The starting design was a 90-residue minibinder that laid its first two helices against a DUF2007 domain-containing protein from Rhodobacterales.

Target sequence: MKELIRTQDPTVMLYAKTVLDGVGITSFEADVNMSNLYGVLPRRLLVIDQDFDKALDALMSNGVDADFSNGY

Starting design: MSIEAIRESVSAKNKIVKDKQQALRRKRKAGELKSKKAEELYYKLREKFYGLGELYKNSKKAESKKELEEILKEAENVFKEFMELLKMMN

The predicted pose of the binder on its target:
Amino acid sequence: MKELIRTQDPTVMLYAKTVLDGVGITSFEADVNMSNLYGVLPRRLLVIDQDFDKALDALMSNGVDADFSNGY
Amino acid sequence: MSIEAIRESVSAKNKIVKDKQQALRRKRKAGELKSKKAEELYYKLREKFYGLGELYKNSKKAESKKELEEILKEAENVFKEFMELLKMMN
């Protein structure tokens, strides 16, 4: 699993998943347990390693406004 | 308008708004949004962009001309609102 983005904003997370669904990539949300402790920690969006480059390109080219793992 | 022309019109609006939102994101990351009002407008613009993105996605799924005409009308309204908010930022 590789991390694509982090965001505290559920609207950004939903949009990112919509983008990946549109290109046929299965994604996974992580850090739910840590978020529930304080309610403000960022959530992570992950994909399998083989999908990482395509997924990252899709998120960047579709204007996803999150903290990208590559600094974008 | 034909069904294809409607889909292309929604697609073109989405591309314009996406490009402007990406430019604003670069400015925000560079610390170039200089006021609290500019920060508030940034998030309102992002909301309009995401809403137009949903309309674009729906226009690709819709097959009825009536449904596509309704999507286009809403996309035209969201596009206009985005451009009005963008003018307020400058």

Binder helix 1 ran along the target from M60 into the loop ending at Y72. Helix 2 rested F49, Y50 and K57 on the target helix carrying T11, V12, Y15 and T18. Binder residues R25, R28, Y42 and R46 gathered around target D65.

All structures and changes in binding described here were computed by modelling, and none was measured. Each variant was made from, and compared with, the current lead, initially the starting design.

## Variant 1: R25K

R25K, in helix 1, was expected to reduce affinity. The arginine had formed a salt bridge with target D65, leaned on Y72 and hydrogen-bonded to the backbone of A66 and Y72. The lysine variant could not be placed reliably, so its contacts were unknown, but keeping the positive charge was apparently not enough.

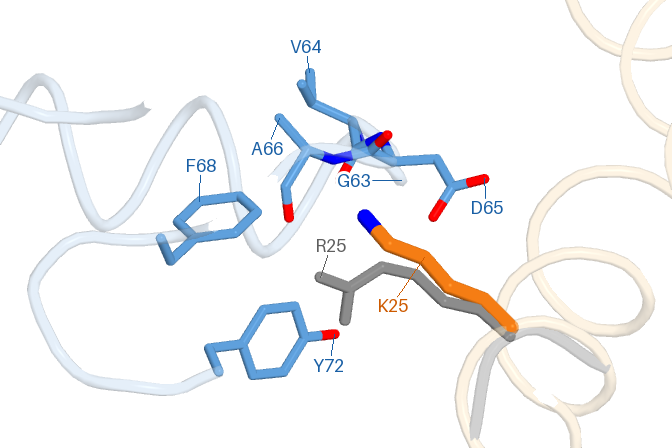
R25K laid onto the earlier design's pose, with the old side chain gray, the new one orange and target residues, including D65, A66 and Y72, blue. Here and below, any dashes link polar atoms that lie close in one sampled model; the description keeps to bonds found in a majority of the models.

## Variant 2: K18L/E54I

K18L/E54I was predicted to bind much more tightly and became the current lead. In helix 1, leucine gave up the lysine's hydrogen bond to the backbone of target S61 but stayed against N62. In helix 2, E54 had only grazed target T18, and isoleucine found no stable partner. Nonpolar side chains may be cheaper to shield from water here than charged ones, though neither mutation could be credited alone.

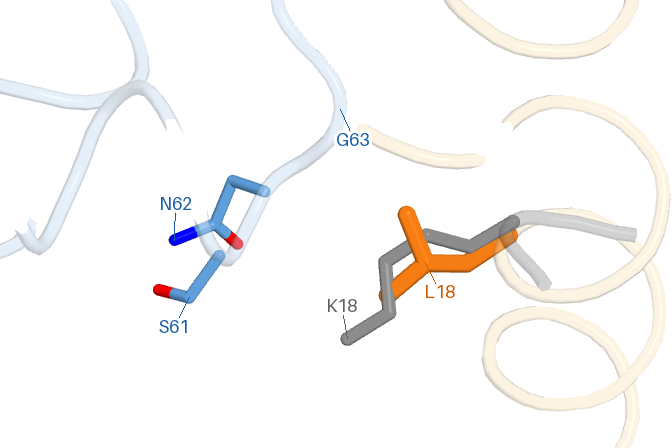
K18L beside target S61, N62 and G63.

## Variant 3: Q22L/R25K

Q22L/R25K ranked far lower. Leucine could not replace the hydrogen bond from Q22 to the backbone of target M60. Lysine bonded to the backbone of target V64 and still touched D65, but lost the salt bridge and the links to A66 and Y72. Binder I54 newly met target L14. Either mutation's polar losses could have contributed to the drop.

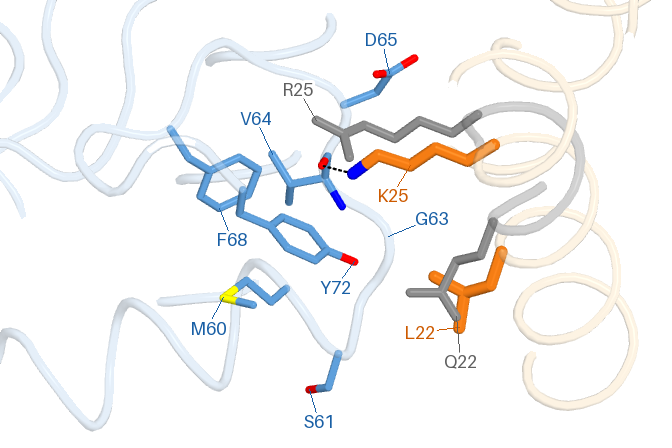
Q22L/R25K with target M60, V64, D65 and Y72.

## Variant 4: Y50L

Y50L, in helix 2, was expected to be a much weaker binder. The tyrosine had covered target T11, V12 and Y15, and no dependable pose emerged with leucine. This patch may need a broad aromatic ring more than hydrophobicity alone.

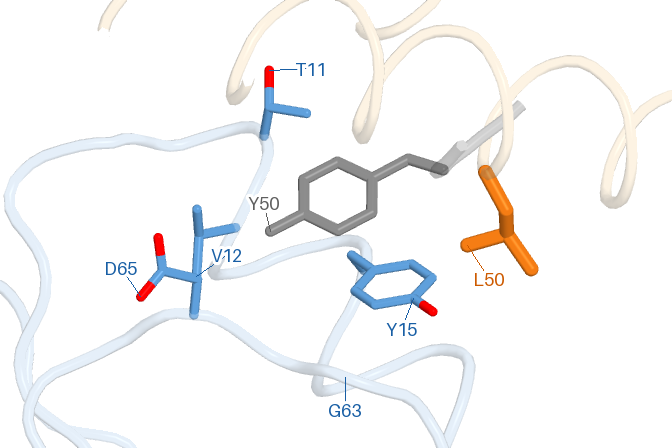
Y50L facing target T11, V12 and Y15.

## Variant 5: L18N

L18N was expected to reduce affinity sharply. Leucine had rested against target N62, whereas the asparagine variant's placement was uncertain. The result suggested a preference for a nonpolar side chain here, even though its target neighbour was polar.

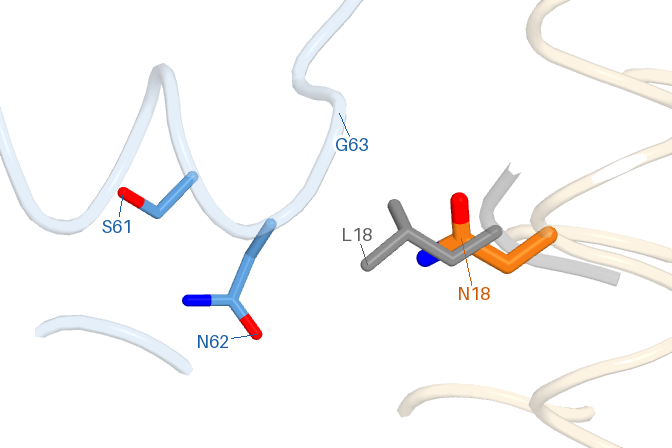
L18N near target S61, N62 and G63.

## Variant 6: R25I

With R25I, the design was predicted to bind far more weakly. Isoleucine lay against target G63 and D65, but could neither pair with the aspartate's charge nor bond to the backbone of A66 and Y72. Packing seemed a poor substitute for the arginine's polar network.

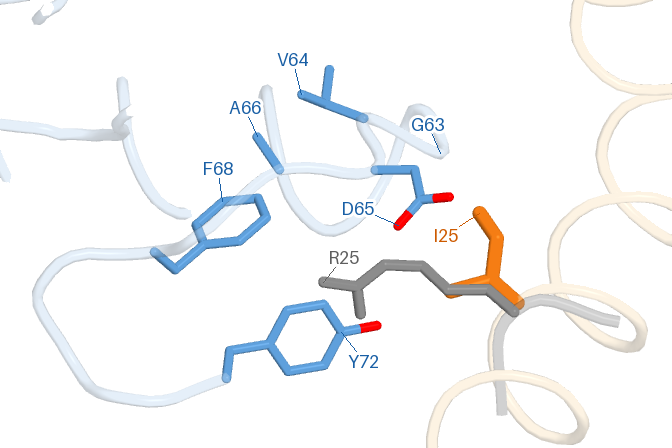
R25I with target G63, D65, A66 and Y72.

## Variant 7: F49Q

F49Q, in helix 2, was expected to enhance affinity and joined K18L/E54I in the current lead. Phenylalanine had pressed against target Y15 and G63, while glutamine hydrogen-bonded to Y15 and the backbone of N62. Its amide probably helped by bridging polar groups on separate target helices. Elsewhere, binder I54 settled against target Y15, and binder Q22 lost its packing with target G63.

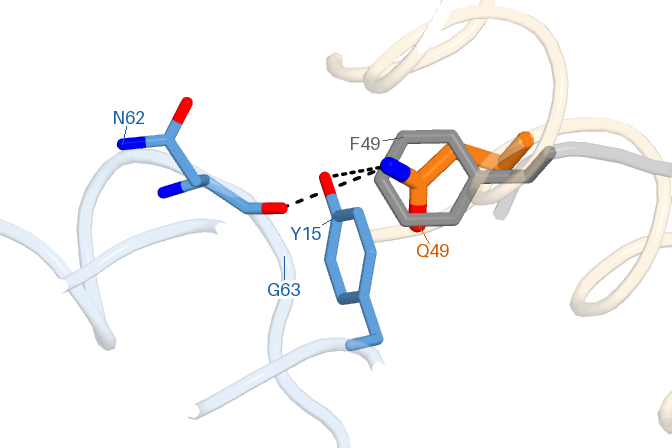
F49Q among target Y15, N62 and G63.

## Variant 8: N14L

N14L, in binder helix 1, ranked about level with the current lead and was not kept. Neither side chain made lasting contact with the target, as would suit a position outside the interface.

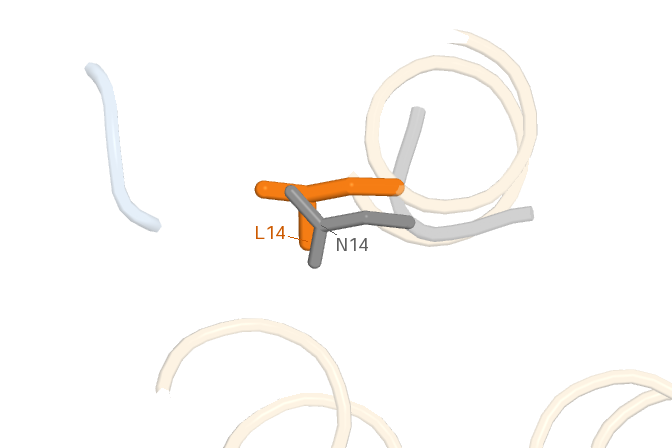
N14L, with no target residue close enough to be drawn.

## Variant 9: Y42R

Y42R, in helix 2, was expected to leave affinity about the same and was not adopted. A salt bridge to target D65 replaced the tyrosine's hydrogen bond and packing there. Other contacts shifted: binder R25 reached target F68, for example, while binder Q22 and K29 lost backbone hydrogen bonds to target M60 and Y72. The gains and losses may have cancelled.

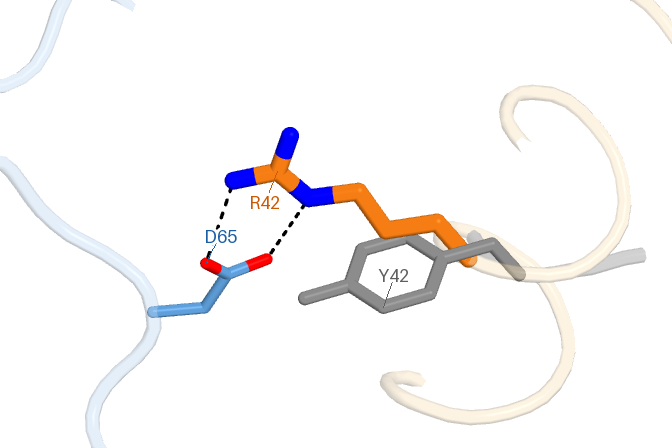
Y42R next to target D65.

## Variant 10: R25Y/Y50R

R25Y/Y50R was expected to hurt binding badly. It removed both the arginine paired with target D65 and the ring covering target T11, V12 and Y15. The modelled complex was too uncertain to interpret, and the loss could not be divided between the mutations.

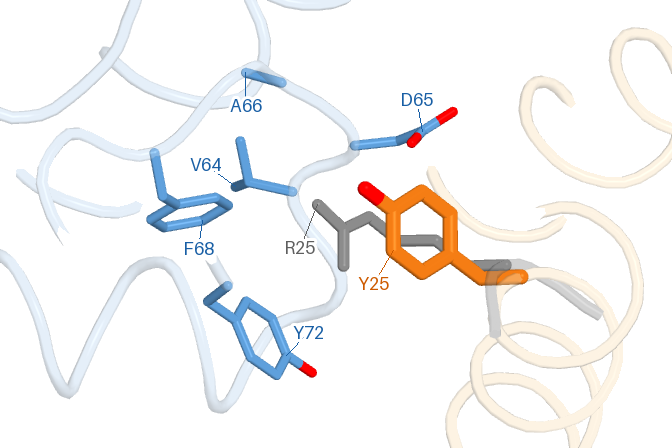
R25Y laid onto the earlier design's pose, near target D65, A66 and Y72.

## Variant 11: G53I

G53I, in helix 2, ranked far lower. Glycine had only brushed target Y15, and isoleucine filled the space against Y15 and N62. However, binder Q49 lost its hydrogen bonds to those residues, and binder I54 lost contact with target Y15. The added bulk probably crowded out more useful interactions.

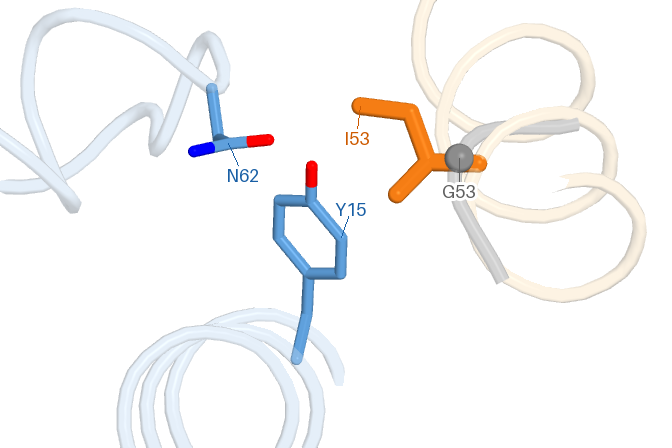
G53I beside target Y15 and N62.

## Variant 12: R46Y/Y50G

R46Y/Y50G was predicted to bind much more weakly. In helix 2, R46 had formed salt bridges with target D9 and D65, while Y50 had covered the patch around target V12 and bonded to the D65 backbone. No trustworthy pose was obtained, so the missing charge, the missing ring and glycine's tendency to loosen helices all remained possible causes.

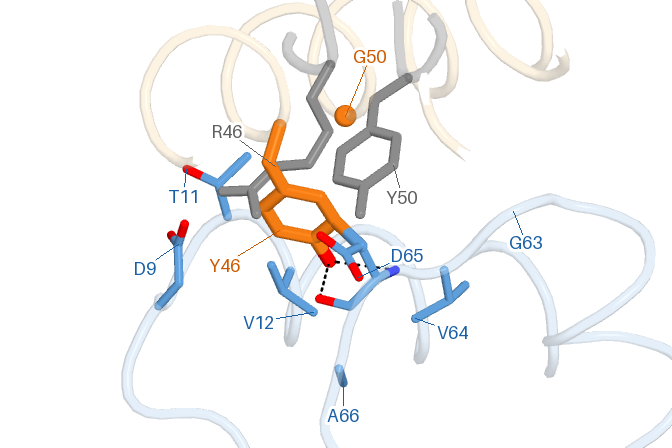
R46Y/Y50G with target D9, T11, V12 and D65.

## Variant 13: R25K

R25K, now on the lead carrying K18L/F49Q/E54I, was expected to reduce affinity greatly. A hydrogen bond to the backbone of target V64 was all that replaced the arginine's contacts with D65, A66 and Y72. Arginine's flat guanidinium group can donate hydrogen bonds in several directions over a wide span, which lysine's compact amine apparently could not match.

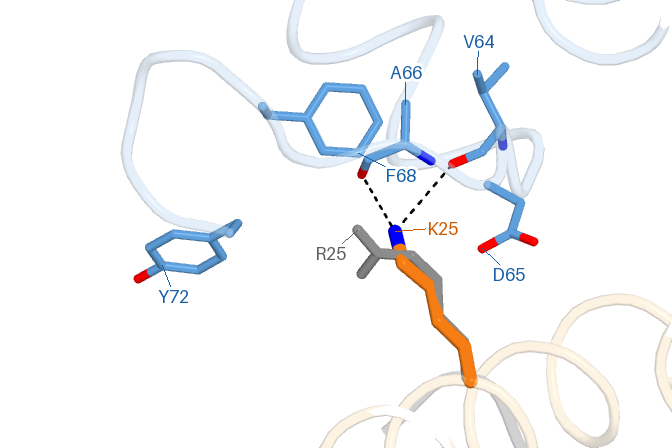
R25K with target V64, D65, A66 and Y72.

## Variant 14: R46T

R46T was expected to be a far weaker binder. The short, neutral threonine scarcely reached target D65, and the salt bridges to D9 and D65 disappeared. As a single mutation, it pointed to a need for length and positive charge between these acidic residues.

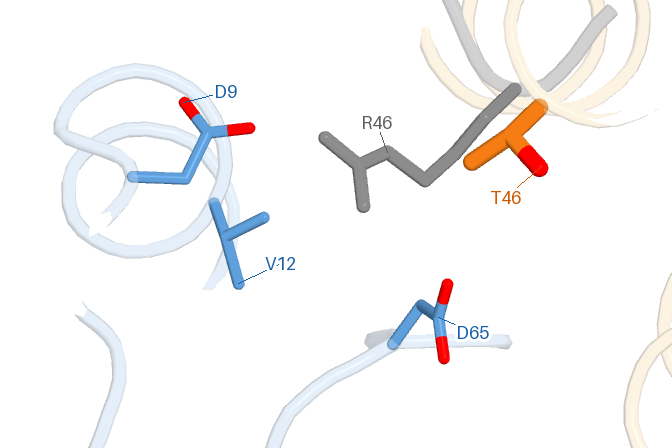
R46T near target D9, V12 and D65.

## Variant 15: L18A/Y42R

L18A/Y42R ranked lower. Alanine still touched target N62 and arginine paired with target D65, while nearby rearrangements included the loss of binder Y50's hydrogen bond to the D65 backbone. Because Y42R alone had made little difference to this same lead, the smaller nonpolar surface at position 18 was the likelier cause.

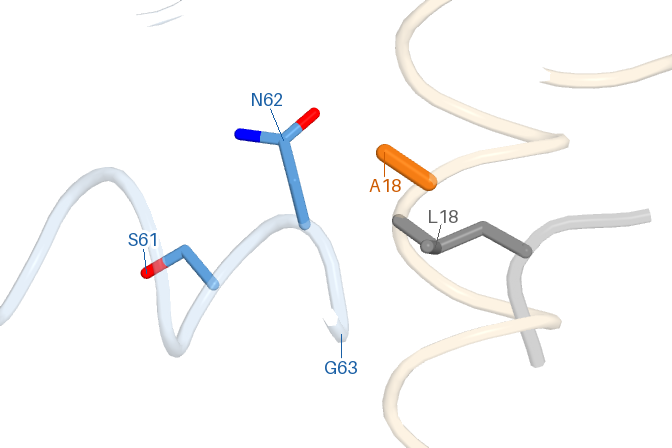
L18A beside target S61, N62 and G63.

## Variant 16: K57I

K57I, in helix 2, was predicted to bind more tightly and was carried into the current lead. Lysine had touched target V19 and hydrogen-bonded to N62. Isoleucine gave up that bond and nestled against target T18 and V19, whose methyl groups probably suited a branched hydrocarbon better than a flexible, charged side chain.

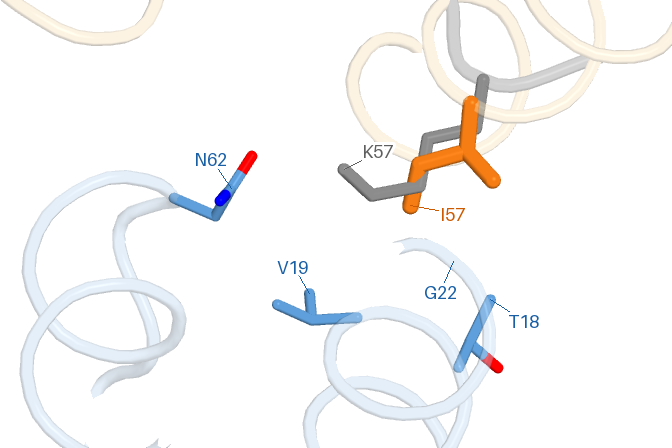
K57I with target T18, V19, G22 and N62.

## Variant 17: Q49R

Q49R was expected to hurt binding. Arginine kept the hydrogen bonds to target Y15 and the N62 backbone, and binder Q22 gained one to target Y72, so the contacts did not explain the decline. The site may simply favor a smaller, neutral group.

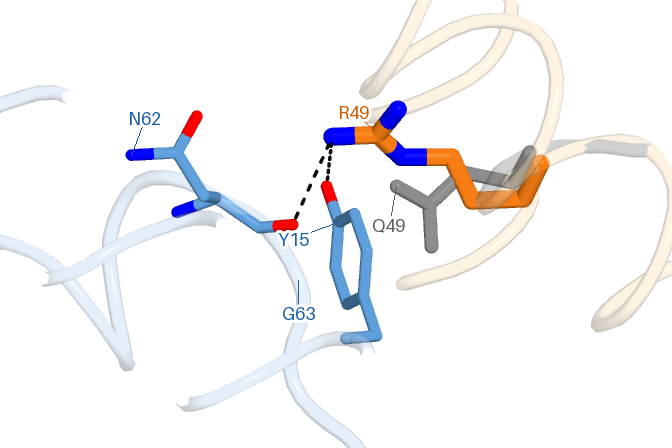
Q49R among target Y15, N62 and G63.

## Variant 18: Q21L/Q49N

A large loss of affinity was expected from Q21L/Q49N. In helix 1, Q21 had only skimmed target G63 and D65, and leucine made no persistent contact. Asparagine, one methylene shorter than glutamine, lost the hydrogen bonds to target Y15 and N62. Insufficient reach at position 49 was a plausible cause, although Q21L could not be ruled out.

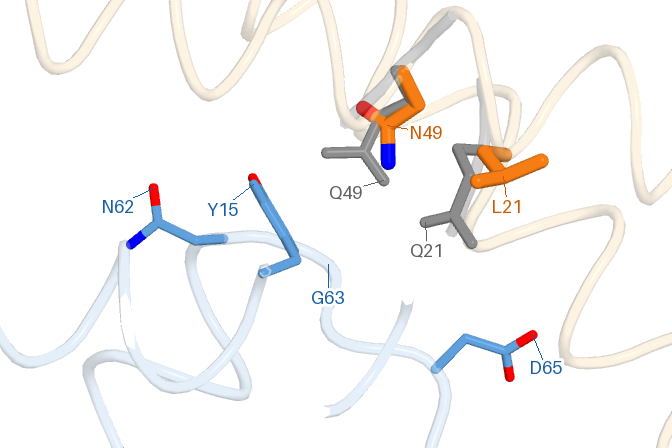
Q21L/Q49N with target Y15, N62, G63 and D65.

## Variant 19: K29R

K29R, in helix 1, was predicted to bind about as well as the current lead and was not retained. Lysine had hydrogen-bonded to the backbone of target G71 and Y72, whereas arginine made only glancing contact with that loop. Binder Y42 also lost its packing against target D65. These interactions may have contributed little.

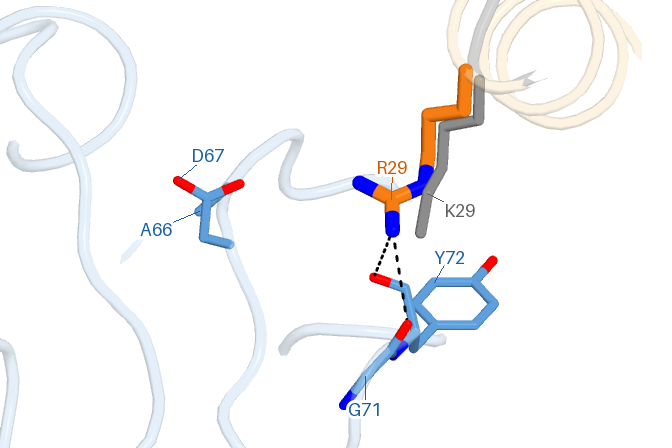
K29R near target A66, D67, G71 and Y72.

## The final design

The best design overall was variant 16, which carried K18L/F49Q/E54I/K57I. It ranked far higher than the start, and its interface was predicted with confidence.

Final design: MSIEAIRESVSAKNKIVLDKQQALRRKRKAGELKSKKAEELYYKLREKQYGLGILYINSKKAESKKELEEILKEAENVFKEFMELLKMMN

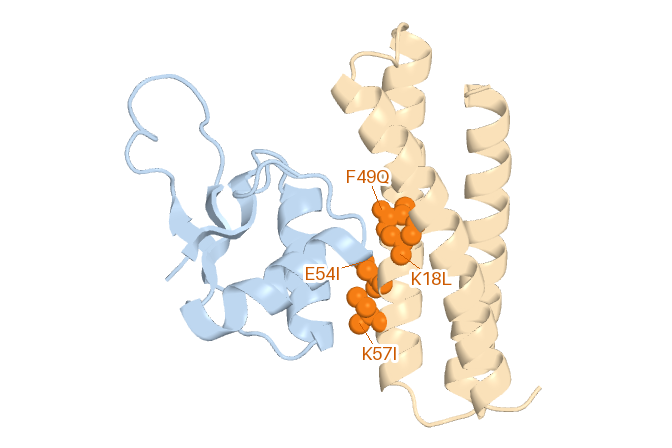
The whole final complex, with the target pale blue, the binder pale orange and the side chains of K18L/F49Q/E54I/K57I as orange spheres.

## What this target wants from a binder

The predictions favored an interface built around target D65. Binder positions 25 and 46 did best as arginines, the first linking D65 to the backbone of the target loop and the second spanning target D9 and D65. Position 50 did best as tyrosine, covering target T11, V12 and Y15.

Around that core, they favored glutamine at binder position 49, neutral and long enough to bridge target Y15 and N62. Nonpolar side chains were preferred at 18, with leucine against target N62, and at 57, with isoleucine against target T18 and V19. Binder I54 touched target Y15 and binder Q22 bonded to the backbone of target M60, but neither position was tested alone. Binder positions 14, 29 and 42 tolerated the single mutations tried.

The predictions argued against replacing R25, even with lysine, and against giving up R46 or Y50. They also disfavored a small or polar residue at 18, arginine or possibly a shorter amide at 49, and bulk at 53, where glycine appeared to leave its neighbours room to reach the target.